Phe88 is the landmark of this site: an aromatic side chain on a strand of the target, a UspA domain-containing protein from Streptomyces, followed directly by two positive residues, Arg89 and Arg90. Close by lie Glu92 and His93, and helices that carry the acids Glu64, Glu65, Asp102 and Glu106 and the greasy Leu60 and Val61. The binder is an antibody Fv. H: marks its heavy chain and L: its light chain; residues without a prefix belong to the target. Numbers run sequentially along each chain, not by an antibody scheme.

All structures and outcomes here are computed, not measured, so experiments could tell a different story.

Target: MSETIEPLIVVGVDGSNHSKEALRWGVAQAKAIGGRVHAVMSWEWNTNPFAVGHGTPDELVGAEETARQRLADTVASAVGTSPGVPVFRRVEHGSPAQVLVDASKEAELTVVGTRGYGGFKGVLLGSVSQQVVQYAACTVVVVRAGEDED

Starting design: VH: QVHLVQSGAEVKEPGSSVTVSCKASGGTFRSSSISWVRQAPGQGLEWMGGIILSTGLATSAQRFQGRVTFTADESTTTVYMDLSSLRSDDTAVYYCARKPSWKEDPESGTNTNTFDSWGQGTLVTVSS VL: EIVMTQSPATLSLSSGERATLSCRASRSLDTAVAWYQQKPGQAPRLLIYDASNRATGFSARFAGSGSGTEFTLTISSLQSEDSAIYYCQQTIAALLHTFGQGTKVEIK

Computed backbone of the complex, before any changes:
């Protein structure tokens, strides 16, 4: 009898309340199906297309370390230090949408919030969530924040 | 299993340049990163710099800035280190080392920024 | 700049003894530390990652521990094949790594 592979749920995290709700949903789903979670945050050194993307090790450490700390804080805030299922923190270089689309290729579900950090009111989906819905390789779950969220 | 095969030993004169190649096989090239680490005779390991292959982002340790360049050729799965203005204290064994992709074995392919595969090393001797 | 300081420089012990190797970071690294074993004439091998996870192919005799600025590698019962130089490495970022100066383990 062959063993089955534990389902992988990828959750896009940027530290926003929307992404915390996405993470809570993803962990609850993993508990229900016996799966595991990758909480994925991207980092970018410079998004200006006219800037040279060179950096010293110290500058690049700063950007990646900030993302790693923000991801750790977000996971702890959203689901605690003992969430009851495996939750792996992944920090990846690249644009948020591309990182999540790439991660979706190995996941059963990719979970995102309706908006990210700094999203505009009146927009149903933020730009990252729109791209993930359009290009992900697996089922995408878009999690709305409730009214009790601050 | 990932294998890293480096170019052969070189003897160079002071002031010249060297290129060491590192060919990767048996893994996911695009989603990994390659670093270069050198070891002078009887000395410890010294990180020189590296490149993230998926985005081309490269950097070097401060002491090598201006002298070292890292490039990659995805079609041949090969990474290159070019070191210029060689001095006698650049005599060392030069290793390439790979940080694994999380897409590889889930139990071993975590995103931990460690070097799970190393090339065999390339001795560069700067004479005179 | 992150400095990794290892102690002792050399550890000479008898077979079967417990070896304790120390690594101190100049700043907090959380658990972003790896350990490598290097035998003469060979490339280093990954031994421990994320401070405490043992790499495939190493005996349970090897254990890593620590967080923040203080890290320890323990070999619970030294064997002759454990004679090597052990390096700690900070792994805080994908494109920045520094190594400790190494601890040589000798077995009598």
């Amino acid at each position: 009898m062959s063993e089955t592979i534990e389902p992988l749920i990828v959750v896009g995290v940027d530290g926003s309340n929307h992404s915390k709700e996405a993470l809570r949903w993803g962990v609850a789903q993993a508990k229900a199906i016996g799966g595991r979670v990758h909480a994925v945050m991207s980092w970018e050194w410079n998004t200006n297309p006219f800037a040279v993307g060179h950096g010293t090790p110290d500058e690049l450490v700063g950007a990646e370390e900030t993302a790693r700390q923000r991801l750790a804080d977000t996971v702890a805030s959203a689901v605690g230090t003992s969430p009851g299922v495996p939750v792996f923190r992944r920090v990846e270089h690249g644009s948020p949408a591309q990182v999540l689309v790439d991660a979706s290729k190995e996941a059963e579900l990719t979970v995102v919030g309706t908006r990210g950090y700094g999203g505009f009111k009146g927009v149903l989906l933020g730009s990252v969530s729109q791209q993930v819905v359009q290009y992900a390789a697996c089922t995408v779950v878009v999690v709305r924040a409730g009214e009790d969220e601050d | 299993q990932v294998h890293l095969v480096q170019s052969g030993a070189e003897v160079k004169e002071p002031g010249s340049s060297v290129t060491v190649s590192c060919k990767a096989s048996g893994g996911t090239f695009r989603s990994s990163s390659i670093s270069w680490v050198r070891q002078a005779p009887g000395q410890g390991l010294e990180w020189m710099g590296g490149i993230i292959l998926s985005t081309g982002l490269a950097t070097s340790a401060q002491r090598f800035q201006g002298r070292v360049t890292f490039t990659a050729d995805e079609s041949t799965t090969t990474v290159y280190m070019d070191l210029s203005s060689l001095r006698s204290d650049d005599t060392a064994v030069y290793y390439c080392a790979r940080k694994p992709s999380w897409k590889e074995d889930p139990e071993s392919g975590t995103n931990t920024n460690t070097f799970d595969s190393w090339g065999q090393g390339t001795l560069v001797t700067v004479s005179s | 700049e992150i400095v990794m300081t290892q102690s002792p420089a050399t550890l000479s012990l008898s077979s079967g003894e417990r070896a304790t190797l120390s690594c101190r970071a100049s700043r907090s690294l959380d658990t972003a530390v790896a350990w490598y074993q290097q035998k003469p004439g060979q490339a280093p091998r990954l031994l421990i990652y994320d401070a405490s996870n043992r790499a495939t192919g190493f005996s349970a005799r090897f254990a890593g521990s620590g967080s923040g600025t203080e890290f320890t590698l323990t070999i619970s019962s030294l064997q002759s094949e454990d004679s090597a130089i052990y390096y700690c490495q900070q792994t805080i970022a994908a494109l920045l790594h520094t190594f400790g100066q190494g601890t040589k383990v000798e077995i009598k």

Each round changes the template, the best design so far, and compares the result with it.

### Round 1: second and third heavy loops

The starting design is the template, and the model settles on no trustworthy pose for it, so the old residues' contacts are unknown. What happens if CDR-H2 takes H:Thr55 to Val and H:Thr59 to Leu, while CDR-H3 takes H:Trp102 to Pro and H:Asn111 to Phe?

The set is predicted to impair binding, and the template stays. The new design has no reliable pose either, so no contact can explain the result. The four changes trade polar groups and a large aromatic for other shapes, but their effects can't be separated.

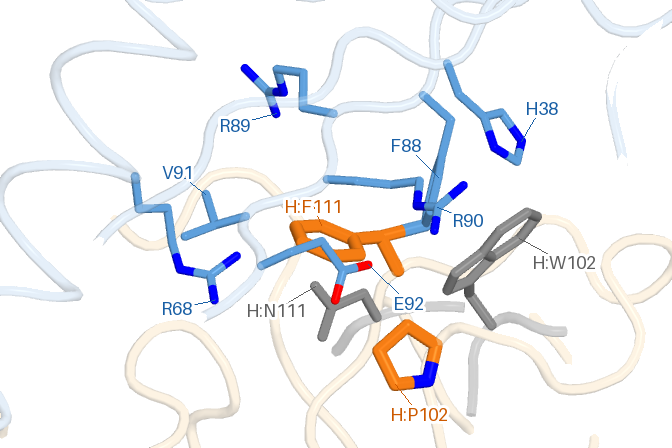
Close-up of H:Trp102 to Pro and H:Asn111 to Phe, with old side chains in gray, new ones in orange and target residues, including Phe88, Arg89 and Arg90, in blue. In every panel, a dashed line is a polar contact in that particular model; the text goes by what most predictions agree on, which may be fewer bonds.

### Round 2: two greasy positions in CDR-H2

H:Ile52 and H:Leu57 are both hydrophobic, again with no dependable contacts to report. Would H:Ile52 to Leu, a change of shape, together with H:Leu57 to Tyr, which adds an aromatic ring and a hydroxyl, suit the site?

The pair is predicted to bind more weakly than the template, which remains the starting design. The pose is still unresolved, so the reason stays open.

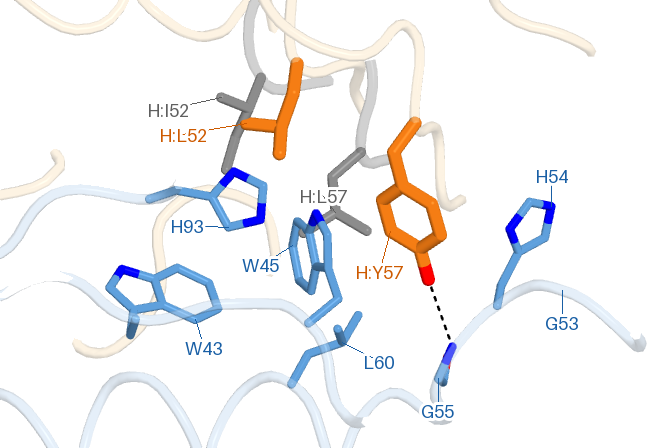
Close-up of H:Ile52 to Leu and H:Leu57 to Tyr, near Trp43, Leu60 and His93.

### Round 3: both third loops

Now three changes come together: H:Lys103 to Arg and H:Pro106 to Val in CDR-H3, and L:Ala94 to Ser in CDR-L3. The old contacts are still unknown. What might a like-charged swap, a freed proline and one new hydroxyl do?

The trio is predicted to improve binding by a large margin and becomes the template. A readable pose appears: H:Arg103 and H:Val106 graze Phe88, while L:Ser94 hydrogen-bonds Glu64 through both backbone and side chain. A small polar residue plausibly suits an acid, but the gain belongs to the three together.

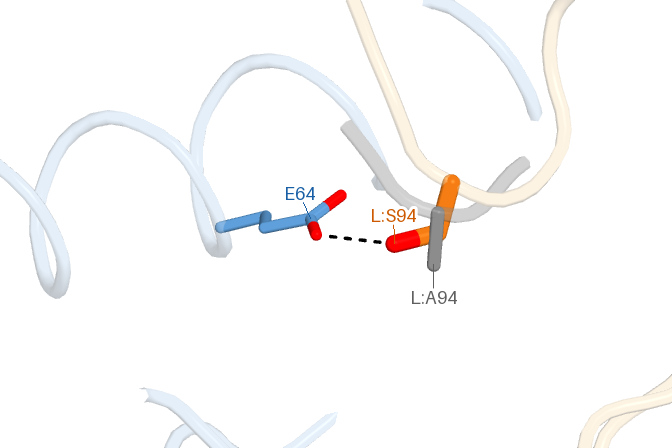
Close-up of L:Ala94 to Ser beside Glu64.

### Round 4: larger side chains in three loops

In the template, H:Leu57 rests against His93, H:Ser108 in CDR-H3 touches Phe88 and bonds through its side chain to the backbone of Arg89, and L:Ser94 holds Glu64. Can the site take H:Leu57 to Phe, H:Ser108 to Arg and L:Ser94 to Tyr at once?

The combination is predicted to impair binding severely, so the template is kept. The trustworthy pose is gone and no new contacts can be read. One likely factor is H:Arg108, which would bring positive charge towards Arg89 and Arg90.

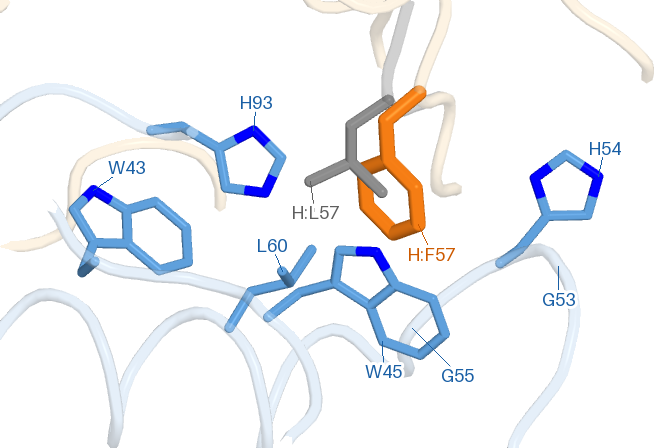
Close-up of H:Leu57 to Phe, near Trp43, Leu60 and His93.

### Round 5: four small polar or near-polar swaps

H:Thr55 hydrogen-bonds His93 and packs against it. H:Ser32 in CDR-H1, and H:Thr112 and H:Thr114 late in CDR-H3, have no lasting contact with the target. What follows from H:Ser32 to Ala, H:Thr55 to Ser, H:Thr112 to Asn and H:Thr114 to Gln?

The group is predicted to bind more tightly, and it becomes the template. Yet H:Ser55 keeps the same contacts with His93, the other three still touch nothing steadily, and H:Ile52 even loses its contact with Trp43. The contacts don't explain the gain.

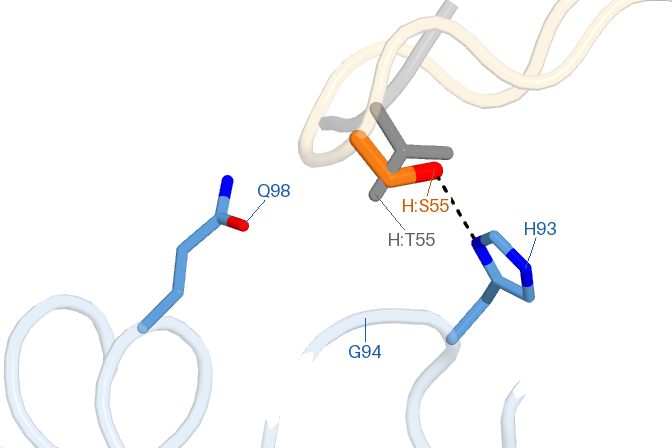
Close-up of H:Thr55 to Ser beside His93, Gly94 and Gln98.

### Round 6: one swap in each third loop

H:Arg103 grazes Phe88, and L:Ser94 bonds Glu64 through backbone and side chain. How much does it matter if H:Arg103 becomes Lys and L:Ser94 becomes Tyr?

Binding is predicted to stay about level, so the template is unchanged. The pose shifts: H:Lys103 packs on Phe88 and Arg90, and L:Tyr94 keeps its backbone bond to Glu64 while its ring packs there instead of the lost side-chain bond. H:Ser101 also gains a bond to Glu92, and H:Trp102 moves from His38 and Arg90 to Arg68. Gains and losses may simply cancel.

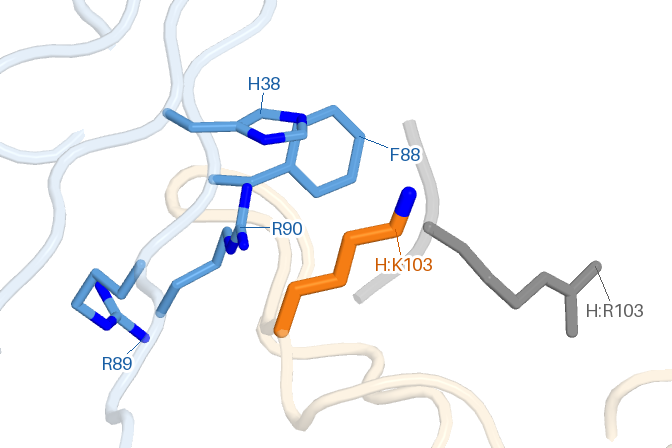
Close-up of H:Arg103 to Lys, with the old binder laid onto the new pose, near His38, Phe88, Arg89 and Arg90.

### Round 7: two serines

H:Ser54 in CDR-H2 lightly meets His93 and Asp102; H:Ser108 bonds the backbone of Arg89 through its side chain. Does the interface notice H:Ser54 to Asn and H:Ser108 to Pro?

Little difference is predicted in binding, and the template stands. H:Asn54 still makes only light contacts, now reaching Val99 too, while H:Pro108 gives up the hydrogen bond and packs on Val87 and Phe88. Greasy contact probably makes up for the lost polar one.

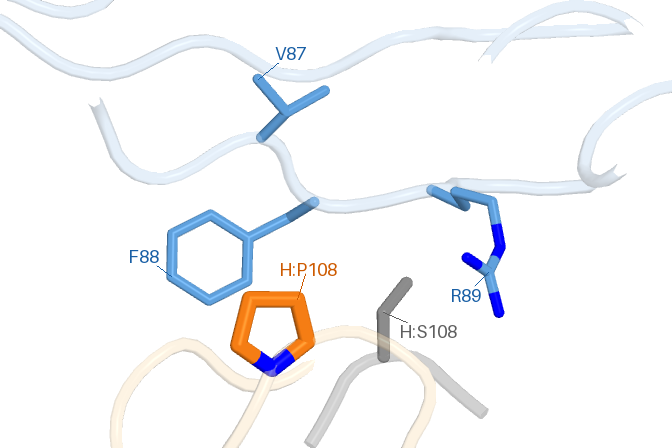
Close-up of H:Ser108 to Pro beside Val87, Phe88 and Arg89.

### Round 8: four changes across both chains

H:Glu104 in CDR-H3 is busy: it forms a salt bridge with Arg36, hydrogen-bonds His38 and packs on both and on Phe88. H:Ser54 only skims His93 and Asp102, and H:Ser31 and L:Arg27, in the first loops, have no steady contact. What becomes of H:Ser31 to Trp, H:Ser54 to Tyr, H:Glu104 to Asp and L:Arg27 to Lys?

Together they are predicted to bind far more weakly, and the template holds. New contacts do form in a shifted pose: H:Trp31 on Asp102, H:Tyr54 bonding Glu92 and the backbone of His93, and L:Lys27 pairing with Glu65. But H:Asp104 has no steady contact, perhaps because Asp is shorter than Glu.

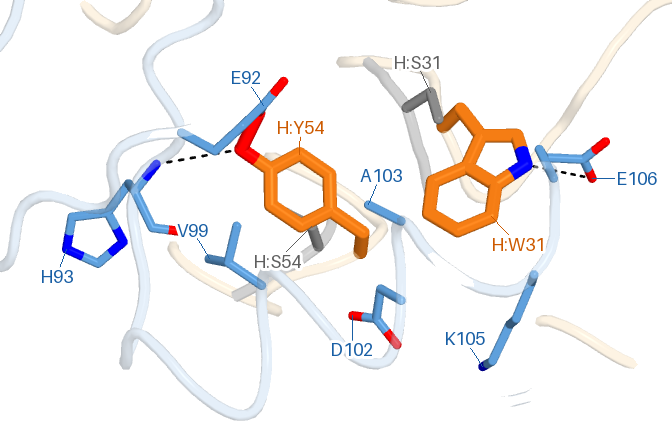
Close-up of H:Ser31 to Trp and H:Ser54 to Tyr, near Glu92, His93 and Asp102.

### Round 9: charge near Asp102

H:Arg30 in CDR-H1 forms a salt bridge with Asp102, though Lys105 sits close by with like charge. H:Ser54 brushes His93 and Asp102. What if H:Arg30 becomes Met and H:Ser54 becomes Asp?

The two changes are predicted to impair binding greatly, so the template is retained. No reliable pose remains to show new contacts. The likely reason is charge: Met cannot pair with Asp102, and H:Asp54 would add a second negative near it.

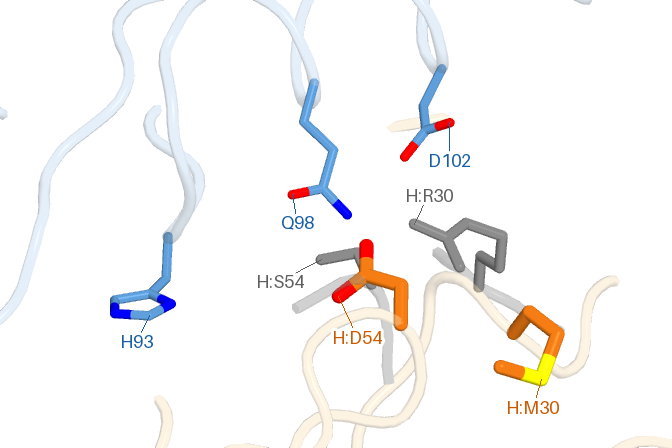
Close-up of H:Arg30 to Met and H:Ser54 to Asp, near His93, Gln98 and Asp102.

### Round 10: trimming and charging the heavy loops

H:Ile52 packs on His93, H:Ser101 in CDR-H3 lightly touches Glu92, and H:Ser108 bonds the backbone of Arg89. Could H:Ile52 to Val, H:Ser101 to Asp and H:Ser108 to Gly do as well?

Much weaker binding is predicted for the trio, and the template is not replaced. H:Val52 loses its steady contact, H:Gly108 only skims Arg89, and H:Asp101 lies near Glu92 with no positive partner recorded. That unbalanced like charge may be part of the cost.

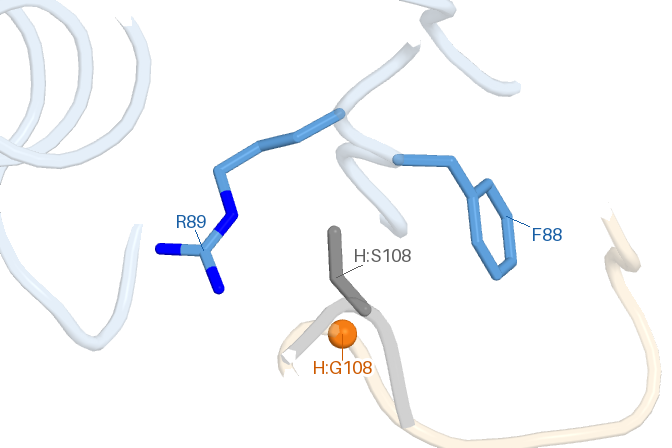
Close-up of H:Ser108 to Gly beside Phe88 and Arg89.

### Round 11: two residues from round 3 revisited

H:Val106 grazes Phe88, and L:Ser94 has its two kinds of bond to Glu64. What if H:Val106 goes back to Pro and L:Ser94 back to Ala?

The double reversal is predicted to impair binding, and the template remains. H:Pro106 still grazes Phe88, and L:Ala94 keeps only the backbone bond. Elsewhere L:Arg27 and L:Ile92 gain contacts with Glu65, but H:Ser108 loses its bond to Arg89. Alanine has no hydroxyl to offer Glu64, which may contribute.

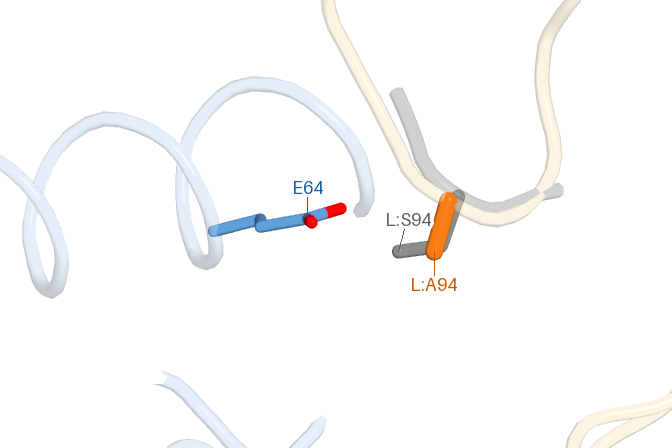
Close-up of L:Ser94 to Ala beside Glu64.

### Round 12: a longer acid and a smaller neighbor

H:Ser101 only brushes Glu92, while L:Ala93 in CDR-L3 packs on Val61. How does the site receive H:Ser101 to Glu, a negative residue set among both charges, along with L:Ala93 to Gly?

The pair is predicted to improve binding and becomes the template. H:Glu101 forms a salt bridge with Arg90, despite like charges at Glu92 and Glu106, and L:Gly93 makes only light contact with Glu64 and Arg68. The pose shifts, so that H:Trp47 in the framework and H:Thr59 pack on Pro57. The new salt bridge plausibly helps, though neither change is tested alone.

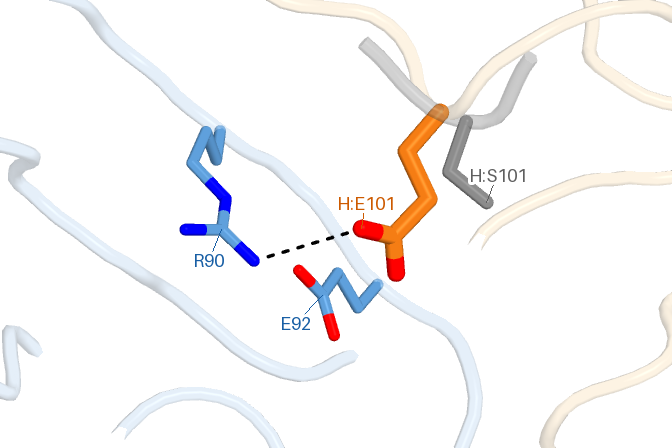
Close-up of H:Ser101 to Glu beside Arg90 and Glu92.

### Round 13: one charge removed, one ring added

H:Asp105 in CDR-H3 packs on Phe88, and L:Gly93 lightly touches Glu64 and Arg68. Is there value in H:Asp105 to Val and L:Gly93 to Trp?

A large loss of binding is predicted, leaving the template in place. H:Val105 still packs on Phe88, and L:Trp93 gains contacts with Val61 and Glu65, including a hydrogen bond. Contacts at Pro57 and Asp58 disappear, however. The bulk of Trp may disturb its surroundings.

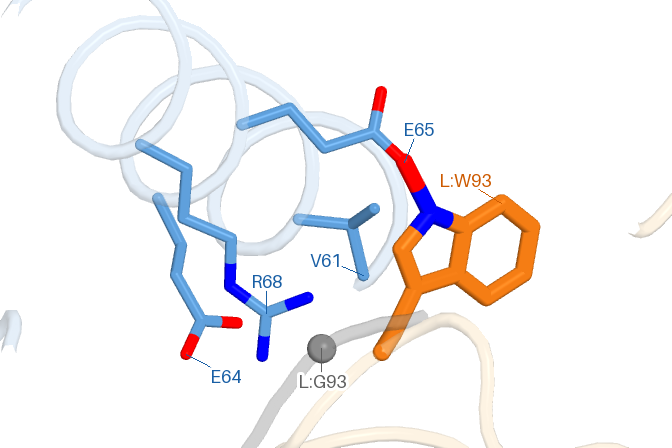
Close-up of L:Gly93 to Trp, near Val61, Glu64, Glu65 and Arg68.

### Round 14: aromatics once more

H:Leu57 packs on Leu60 and His93, H:Asn113 in CDR-H3 just reaches Arg68, and L:Ser94 bonds Glu64 twice over. With this newer template, what do H:Leu57 to Phe, H:Asn113 to Ser and L:Ser94 to Tyr bring?

They are predicted to bind more weakly, so the template carries on. H:Phe57 keeps its contacts and adds Trp45, H:Ser113 loses its slight touch, and L:Tyr94 retains only the backbone bond. These mixed contacts don't clearly account for the loss.

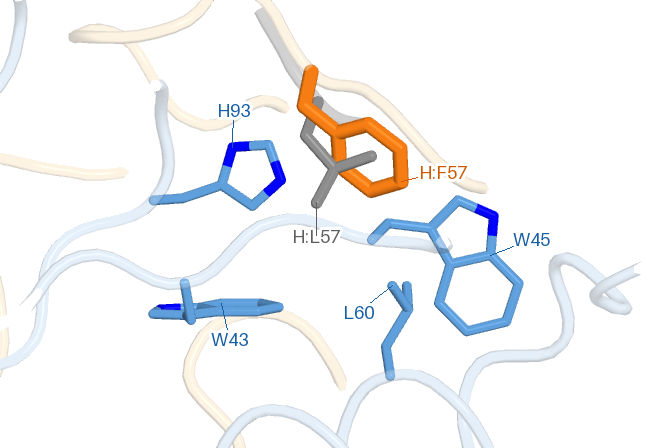
Close-up of H:Leu57 to Phe, near Trp43, Trp45, Leu60 and His93.

### Round 15: two polar contacts

H:Ser55 hydrogen-bonds and packs on His93; H:Glu107 in CDR-H3 does the same with Ser82. Can H:Ser55 to Gln and H:Glu107 to His preserve this?

Binding is predicted to suffer badly, and the template is kept. H:Gln55 still packs on His93 and bonds its backbone, but H:His107 finds no steady contact. The pose moves, and H:Leu57 and H:Thr59 lose contacts with Leu60 and Pro57. Losing the Ser82 contact is a likely part of the damage.

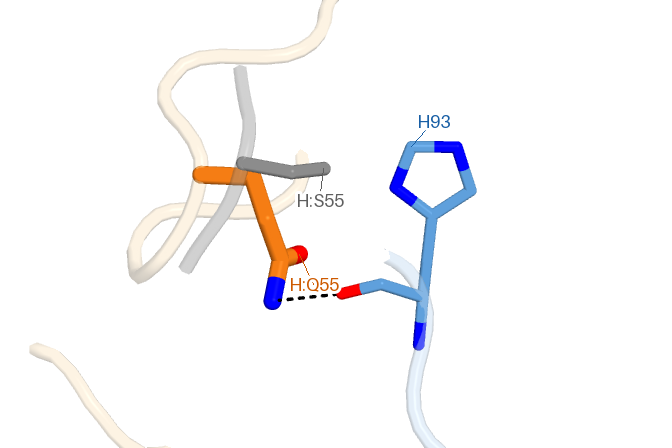
Close-up of H:Ser55 to Gln beside His93.

### What this target wants

The best design overall is the one from round 12, predicted to bind far more tightly than the start.

Final design: VH: QVHLVQSGAEVKEPGSSVTVSCKASGGTFRSASISWVRQAPGQGLEWMGGIILSSGLATSAQRFQGRVTFTADESTTTVYMDLSSLRSDDTAVYYCARKPEWREDVESGTNNNQFDSWGQGTLVTVSS VL: EIVMTQSPATLSLSSGERATLSCRASRSLDTAVAWYQQKPGQAPRLLIYDASNRATGFSARFAGSGSGTEFTLTISSLQSEDSAIYYCQQTIGSLLHTFGQGTKVEIK

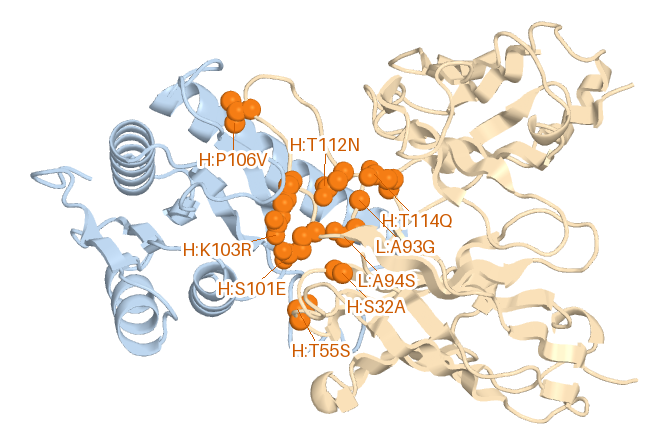
The whole final complex, with the target in pale blue, the binder in pale orange and side chains that differ from the start as orange spheres.

The predictions favor a CDR-H3 that matches the strand's mix of charge and grease. H:Glu101 pairs with Arg90, H:Glu104 with Arg89 and H:Arg103 with Glu106, while H:Trp102, H:Asp105 and H:Val106 pack along the strand. At 103, Lys looks about as good as Arg. At 108, Ser or Pro appears acceptable, while Arg and Gly occur only in losing sets. H:Glu107 seems worth keeping for Ser82.

Around His93 and Leu60, they favor a small hydroxyl residue at H:55 and Leu at H:57, where aromatics appear only in losing combinations. H:Arg30 suits Asp102; extra negative charge nearby looks risky.

On the light chain, L:Ile92 and L:Leu96 offer grease to Val61, and L:Arg27 pairs with Glu65. Small residues look best at L:93, and Ser at L:94, where Tyr is level in one round but part of losing sets in two others.

Above all, the predictions advise against shortening a well-placed acid, leaving like charges unpaired, or adding bulk merely to gain contacts. Most changes were tried in groups, so these remain leads rather than rules.